# Minibinder design against a Mucorales YCII-related domain-containing protein

The target was a YCII-related domain-containing protein from Mucorales.

Target sequence: MNALRSIQLLNRYQSRVYSTQGKNLFLVIVHDYKDKDALQRRLNAREKHLERAKQSLHSGVIQSGGPLLDSHEGGKMVGSALVVQASSEAEVHQLIKDDPYIEGKVWEKWEIYPYKLALKADKA

Starting minibinder: QALSPEEQESLKEFRQAYRASKAKFKALVEERQKKQGRPLSADELASMYTKFYTKWESEYFERQQQ

The two are predicted to dock like this:
């Protein structure tokens, strides 16, 4: 194996590492409003929210997500958990603020945690 | 930026599927209220909504990722 080939392989590795360092994952925990009218507001805003979610899944902005429930048996939605890819925590705040569920008064408040996906199950 | 024809068709398909699910959910709520002889409570409606739509979302988006 010649030295030129070894240098080329190292440069490709370093380039790949550098190109992925500009985007990070964030875990976002969102809390819904809890008043009696909140469910109807969620219904009213849901179509536009899911349209945006579809686009965000396609672009990779949302890596995964779903509702938080207060119970698996007979429970109700109380929030959302999202894994978001963004350049900064400020960008994540803006992504949440732009969601139809904010304008629709479905999402009340949220917490953002820097995150790494270290373990992922094989499907089974 | 303008949506491609393929993206426009995909969004139209989503809107049709979602609106059908909303009509179906409304019908299920009405049927249950008729059977029990009273309106659903807020908690009953929220539980029913959650069960219906967590299933609908999972199935819809799973099909999109084939």
């Amino acid at each position: 194996m010649n030295a030129l080939r070894s240098i080329q392989l190292l440069n490709r590795y370093q380039s790949r590492v550098y190109s992925t360092q500009g985007k990070n994952l964030f875990l976002v925990i969102v809390h819904d409003y809890k008043d009696k009218d909140a469910l109807q507001r969620r219904l009213n805003a849901r179509e536009k929210h899911l349209e945006r979610a579809k686009q965000s899944l396609h672009s990779g902005v949302i890596q995964s997500g779903g509702p938080l429930l207060d119970s698996h048996e007979g429970g109700k939605m109380v929030g959302s958990a999202l894994v978001v890819q963004a350049s900064s925590e400020a960008e994540v705040h803006q992504l949440i603020k732009d969601d139809p569920y904010i304008e629709g008064k479905v999402w009340e408040k949220w917490e953002i945690y820097p995150y790494k996906l270290a373990l992922k199950a094989d499907k089974a | 930026q303008a949506l491609s024809p393929e993206e426009q068709e995909s969004l139209k398909e989503f809107r049709q599927a979602y609106r059908a699910s909303k009509a179906k959910f409304k019908a299920l709520v009405e049927e249950r209220q008729k059977k029990q002889g009273r309106p659903l409570s807020a908690d009953e409606l929220a539980s029913m909504y959650t069960k219906f739509y967590t299933k609908w979302e999972s199935e819809y988006f799973e099909r999109q990722q084939q």

All structures and binding effects described here came from prediction, and none from experiment.

1. Tyr18→Arg/Glu57→Trp was predicted to bind far worse than the starting design, with no reliable placement on the target. Tyr18, in the binder's first helix, had lain against target Arg46, Glu47 and Leu50, while Glu57, in the second, had formed a salt bridge with Arg46. Trading an aromatic ring and an acid for a positive charge and extra bulk probably suited that arginine poorly.

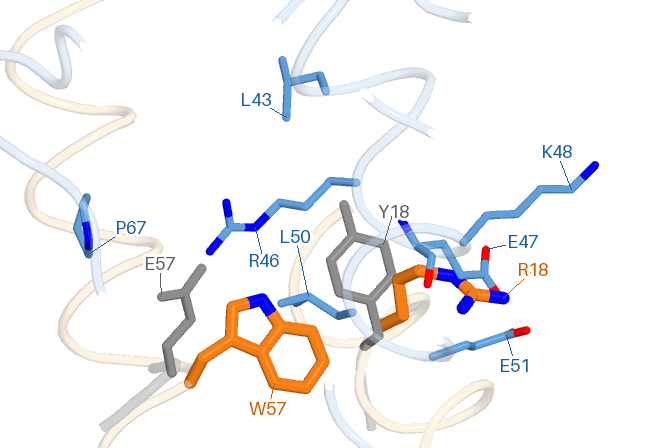
Tyr18→Arg/Glu57→Trp laid onto the earlier pose near target Arg46, Glu47 and Leu50, with old side chains gray, new ones orange and target residues blue. The close-ups each come from a single predicted structure, whose polar contacts are dashed; a bond that most other predictions lack is treated as absent in the text.

2. Arg15→Glu/Leu45→Met showed much weaker predicted binding and no dependable pose. Binder Arg15 had paired with target Glu51, and Leu45 had rested on target Leu39. Reversing the charge may have turned attraction into repulsion, although the methionine's part could not be separated.

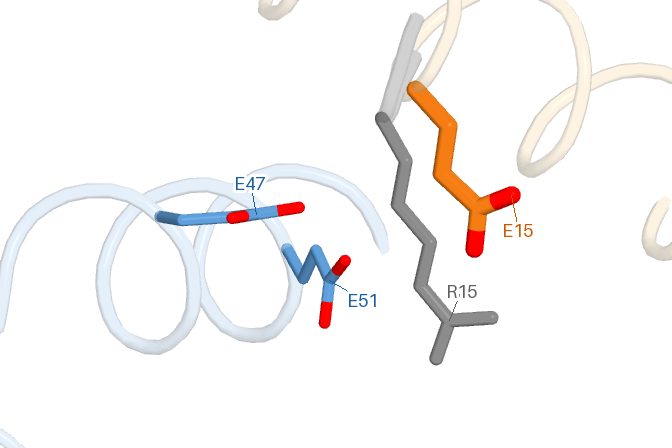
Arg15→Glu with target Glu47 and Glu51.

3. Next to the working design, still the starting sequence, Ala46→Met/Tyr53→Met was expected to bind worse. Binder Met46 kept the alanine's contact with target Lys76 and also reached Leu39, while Met53 lay on target Arg46 as the tyrosine had. The contacts left the decline unexplained, though a flexible chain may cover arginine less well than a flat ring.

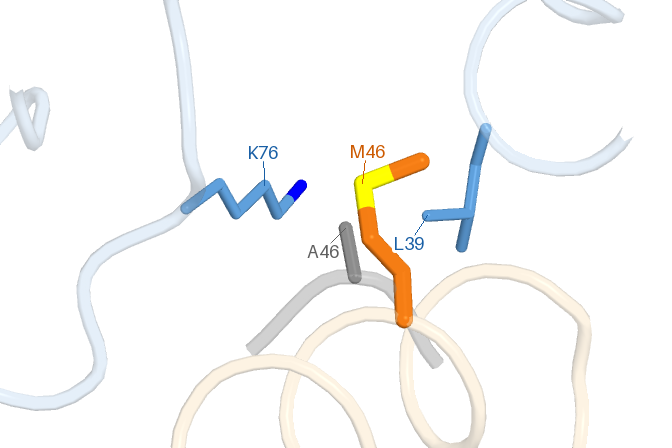
Ala46→Met with target Leu39 and Lys76.

4. According to the prediction, Leu11→Arg/Tyr18→Arg bound far worse, and its position on the target was uncertain. Binder Leu11 had touched target Glu51, so an arginine there offered a complementary charge, but the mutant also gave up the ring beside target Arg46 and Leu50. Sharing Tyr18→Arg with mutant 1 made that substitution a suspect without isolating it.

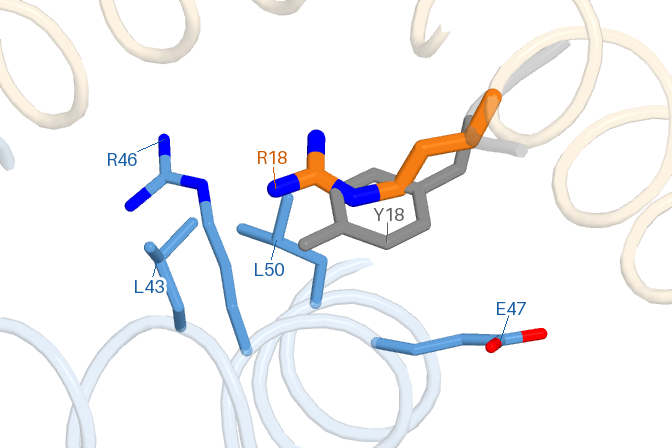
Tyr18→Arg laid onto the earlier pose near target Arg46, Glu47 and Leu50.

5. Tyr49→Asn/Glu57→Ala showed essentially unchanged predicted binding and was not kept. Binder Asn49 preserved a hydrogen bond to target Arg46 but lost the tyrosine's packing against Leu39, Arg42, Leu43, Arg46 and Met77, and Ala57 gave up the salt bridge. Binder Tyr18 gained a hydrogen bond to Arg46, which hardly explained why so much loss was tolerated.

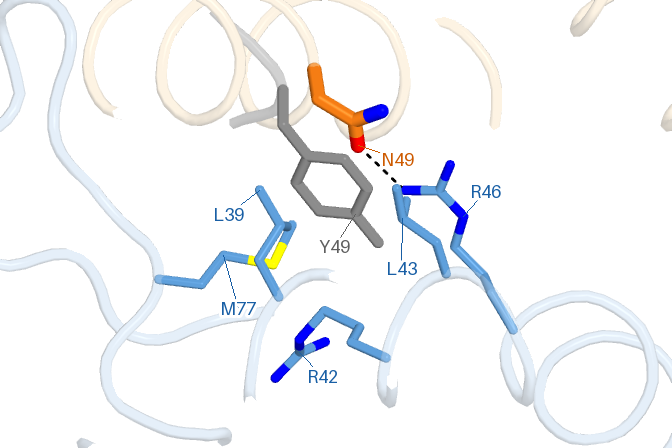
Tyr49→Asn with target Leu39, Arg42, Leu43, Arg46 and Met77.

6. Against the working design, Ser10→Tyr/Arg15→Asn was predicted to bind far worse and could not be docked with confidence. Binder Ser10 had hydrogen-bonded to target Lys54, and neutral asparagine could not reproduce the salt bridge from Arg15 to target Glu51. As in mutant 2, that charge pair may have mattered, though the bulky tyrosine could also have interfered.

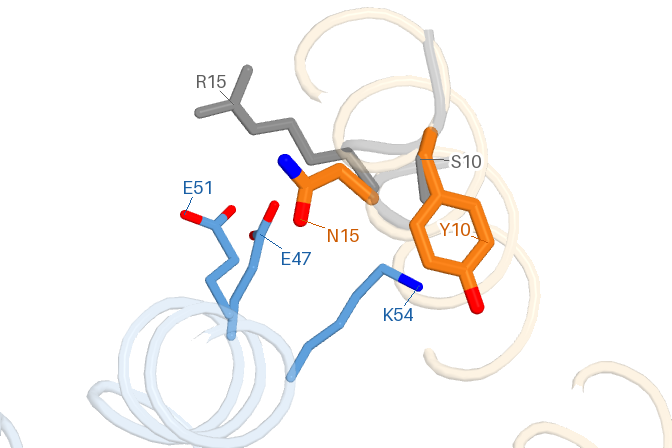
Ser10→Tyr/Arg15→Asn laid onto the earlier pose near target Glu47, Glu51 and Lys54.

7. The prediction had Tyr53→Trp/Glu57→Asp binding better, and it became the working design. Binder Trp53 stayed on target Arg46 and extended to Leu43, while the shorter Asp57 kept the Arg46 salt bridge but left Leu50. Binder Lys22 also reached Leu43, although Tyr49 lost its hydrogen bond to Arg46. A broader ring alongside a compact acid plausibly fitted the arginine and its greasy neighbor better.

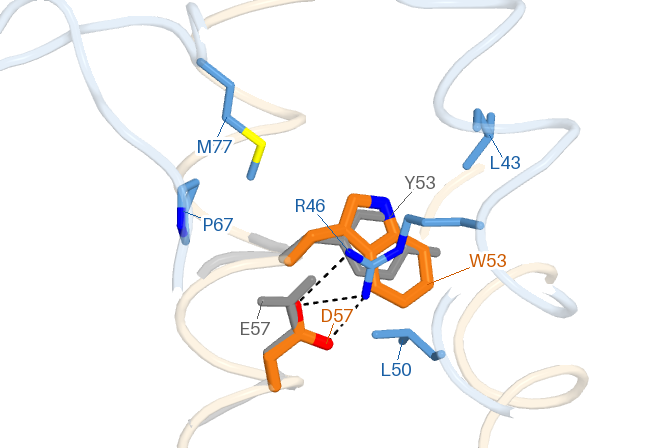
Tyr53→Trp/Glu57→Asp with target Leu43, Arg46 and Leu50.

8. Ser47→Tyr/Phe61→Leu showed sharply reduced binding in the model. Binder Tyr47 settled against Gly74 in a target loop that the serine had only grazed, but nearby Thr50 lost its contact with target Leu69 and its hydrogen bond to the Gly75 backbone. Leu61 fell short of target Lys54 and Leu57, both covered by the phenylalanine. Disturbance at the loop or the missing ring could each have contributed.

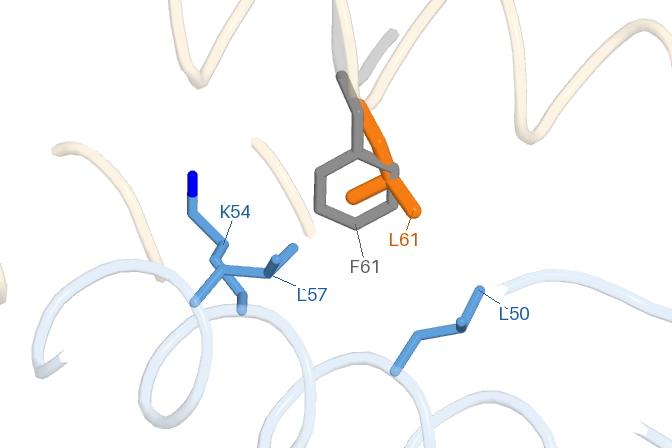
Phe61→Leu with target Leu50, Lys54 and Leu57.

9. Compared with the working design, Leu11→Ile/Phe14→Ser was expected to bind far worse, and no trustworthy pose emerged. Binder Phe14 had covered target Leu50, Glu51 and Lys54, with Leu11 also on Glu51. Long charged side chains offer nonpolar stems to pack against, and serine was probably too small and polar to use them. Isoleucine's branching may also have strained the helix.

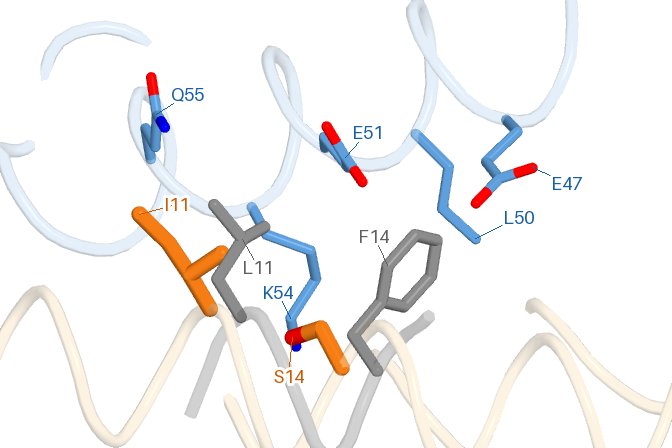
Leu11→Ile/Phe14→Ser with target Leu50, Glu51 and Lys54.

10. As modelled, Leu45→Tyr/Tyr49→Gln bound far worse and lacked a credible placement. Both binder positions had contacted target Leu39, with Tyr49 also spanning Arg42, Leu43 and Met77. Since a polar residue at 49 had been tolerated in mutant 5, crowding by Tyr45 was a possible cause, though it was never tested alone.

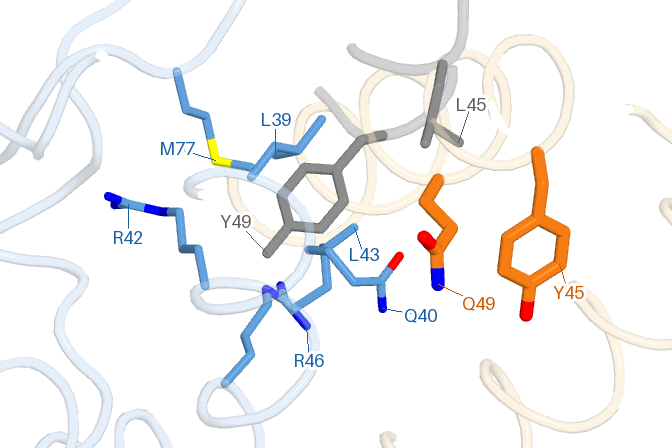
Leu45→Tyr/Tyr49→Gln with target Leu39, Arg42, Leu43 and Met77.

11. Phe14→Ile/Ser47→Thr showed about the same predicted binding and was not carried forward. Binder Ile14 retained the phenylalanine's contacts with target Leu50, Glu51 and Lys54, while Thr47 only skimmed the Gly74–Lys76 loop. Binder Glu13 gained a salt bridge to target Lys54 as Thr50 lost some loop contacts. Position 14 apparently needed nonpolar bulk more than an aromatic ring.

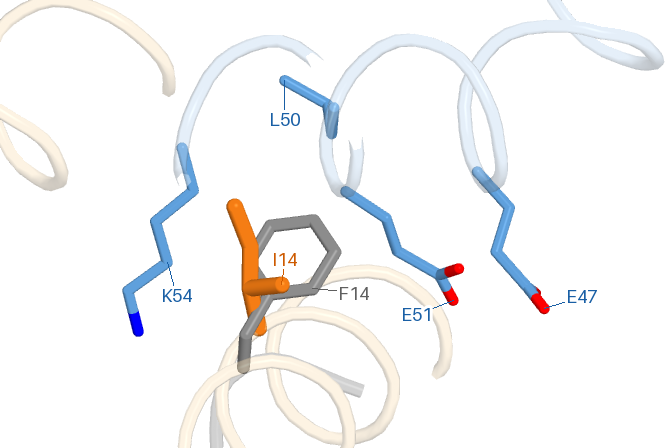
Phe14→Ile with target Leu50, Glu51 and Lys54.

12. Relative to the working design, Glu7→Thr/Thr50→Leu was predicted to bind worse. Binder Thr7 lost the glutamate's faint contact with target His58. Leu50 fitted against target Leu69, Gly75 and Met77 but lacked the threonine's hydrogen bonds to the Gly75 and Met77 backbone. This suggested that the exposed loop backbone preferred a small polar partner.

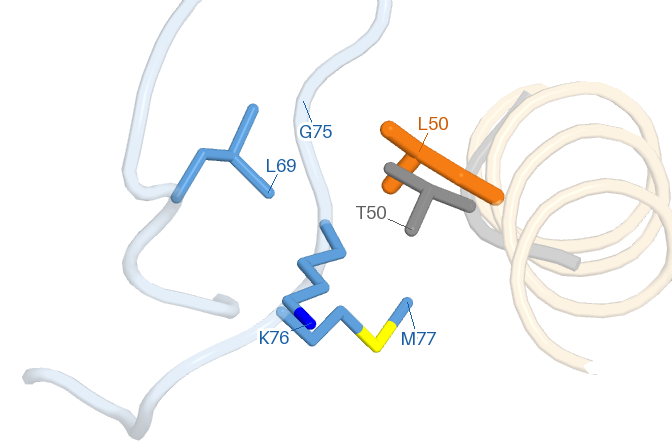
Thr50→Leu with target Leu69, Gly75 and Met77.

13. According to the prediction, Ser21→Ala/Ala42→Glu bound better, so it became the working design. Binder position 21 made no lasting target contact before or after, Glu42 just brushed target Lys36, and Thr50 lost its hydrogen bond to the target's Met77 backbone. The contacts did not account for the gain, though alanine's preference for helices or loose attraction between glutamate and lysine may have helped.

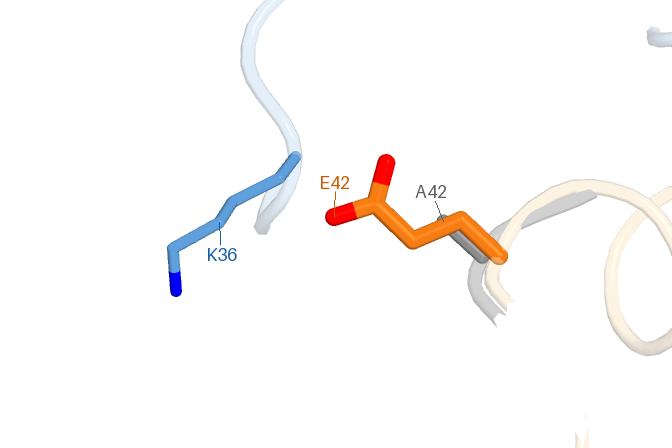
Ala42→Glu with target Lys36.

14. Tyr18→Asn/Leu45→Ala showed reduced predicted binding. Binder Asn18 kept a hydrogen bond to target Arg46 but lost the ring's packing on Arg46, Glu47 and Leu50, and Ala45 scarcely reached target Leu39. Both substitutions removed buried surface, which the hydrogen bond seemingly could not replace.

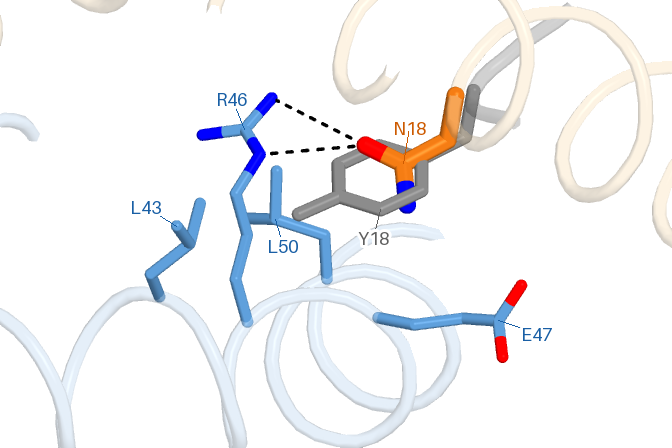
Tyr18→Asn with target Arg46, Glu47 and Leu50.

15. Next to the working design, Leu11→Met/Ser47→Arg was expected to bind better, and it was adopted. Binder Met11 reached beyond target Glu51 to Lys54 and Gln55, while Arg47 lay along Gly74 and Lys76 in the target loop. Binder Leu3 also met target Gln55, and Glu7 hydrogen-bonded to His58. The longer, flexible side chains probably extended packing at both ends of the interface.

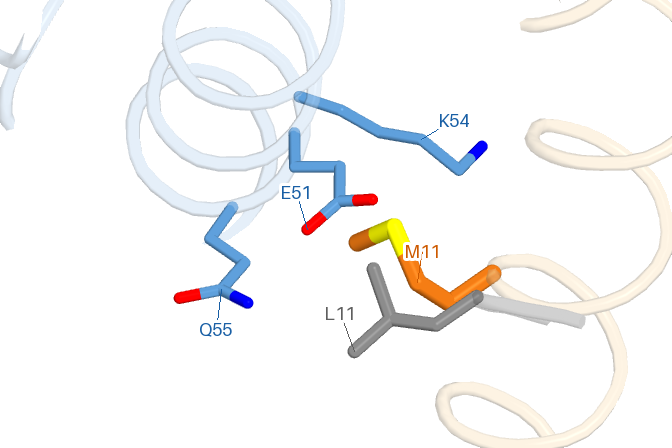
Leu11→Met with target Glu51, Lys54 and Gln55.

16. The model had Glu7→Lys/Phe14→Tyr binding worse. Binder Lys7 still touched target His58 but no longer hydrogen-bonded to it. Tyr14 kept the phenylalanine's packing and added a hydrogen bond to the target's Glu47 backbone, yet binder Tyr18 lost its bond to Arg46 and Leu3 left Gln55. Accommodating the new hydroxyl or losing the acid may have unsettled the first helix.

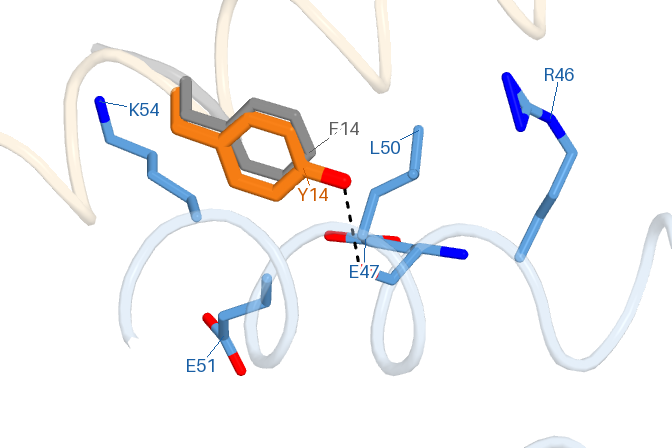
Phe14→Tyr with target Glu47, Leu50, Glu51 and Lys54.

17. Met11→Leu/Asp43→Arg showed weaker binding in the prediction. Binder Leu11 held target Glu51 and Gln55 but not Lys54. Arg43 exchanged the aspartate's salt bridge with target Lys76 for one with Asp70, and binder Arg47 and Thr50 also came away from Lys76. The new charge pair apparently did not offset the looser hold on these lysines.

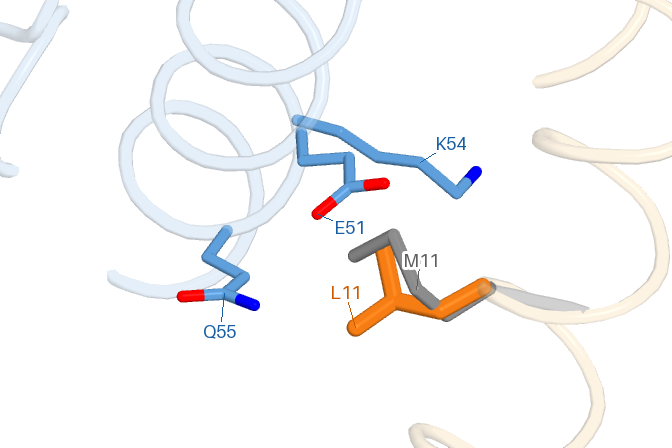
Met11→Leu with target Glu51, Lys54 and Gln55.

18. Against the working design, Met11→Asn/Asp57→Glu was predicted to bind far worse. Binder Asn11 touched target Glu51 and hydrogen-bonded to Gln55 but lost Lys54, while Leu3 left Gln55 and Glu7 lost its bond to His58. Glu57 kept the salt bridge to target Arg46 and regained Leu50. The losses clustered around position 11, hinting that the shorter polar residue was the main cost.

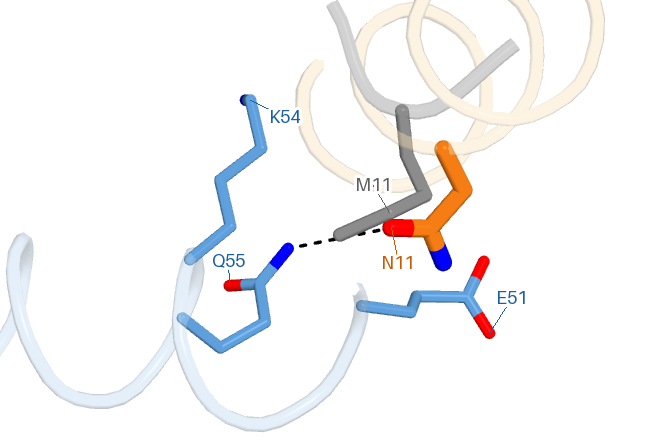
Met11→Asn with target Glu51, Lys54 and Gln55.

19. According to the prediction, Met11→Ser/Thr50→Tyr bound far worse. Binder Ser11 replaced the methionine's packing with a hydrogen bond to target Gln55, and the same Leu3 and Glu7 interactions disappeared. Tyr50 rested on target Leu69 and Gly75 but gave up Lys76 and Met77, including the backbone hydrogen bond. One side chain was probably too small and the other too large.

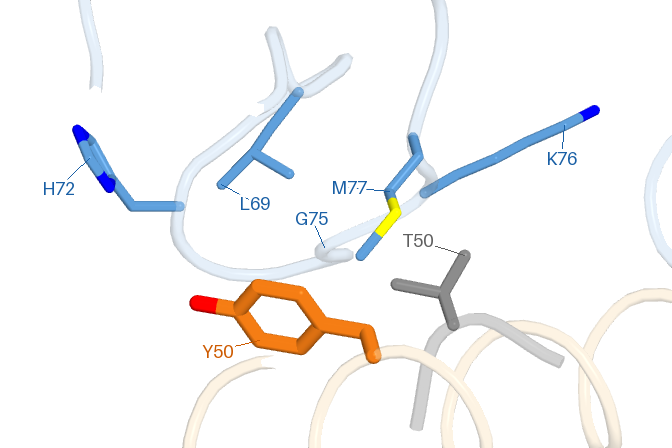
Thr50→Tyr with target Leu69, Gly75, Lys76 and Met77.

The best design overall was mutant 15, which carried Leu11→Met/Ser21→Ala/Ala42→Glu/Ser47→Arg/Tyr53→Trp/Glu57→Asp. It had a confidently modelled interface and was predicted to bind far better than the start.

Final sequence: QALSPEEQESMKEFRQAYRAAKAKFKALVEERQKKQGRPLSEDELARMYTKFWTKWDSEYFERQQQ

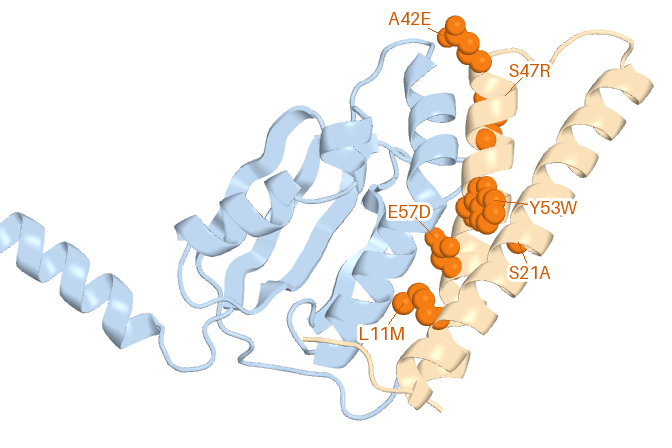
The final complex, with the target pale blue, the binder pale orange and side chains differing from the start as orange spheres.

Because substitutions came in pairs, preferences at single positions remained inferences. Along the target helix from Arg46 to His58, the predictions favored broad packing by the binder: long, flexible methionine at 11, phenylalanine or isoleucine at 14, tyrosine at 18 and phenylalanine at 61. Around target Leu43 and Arg46 they favored Trp53 together with Asp57, and beside target Leu39, leucine at 45. Binder Tyr49 made extensive contacts, yet it and the acid at 57 could be replaced together in the starting design with little predicted change.

Among polar contacts, the predictions favored binder Arg15 opposite target Glu51, Glu7 beside His58 and Asp43 opposite Lys76. The target's Gly74–Met77 loop appeared to suit a small hydrogen-bonding threonine at binder position 50, with Arg47 alongside. Ala21 and Glu42 were favored together for unclear reasons. The changes to avoid, on these predictions, were small polar residues at 11, 14 or 18, arginine at 18, loss or reversal of charge at 15 or 43, and bulky residues at 50. A hydrogen bond did not appear to make up for lost packing on the target helix.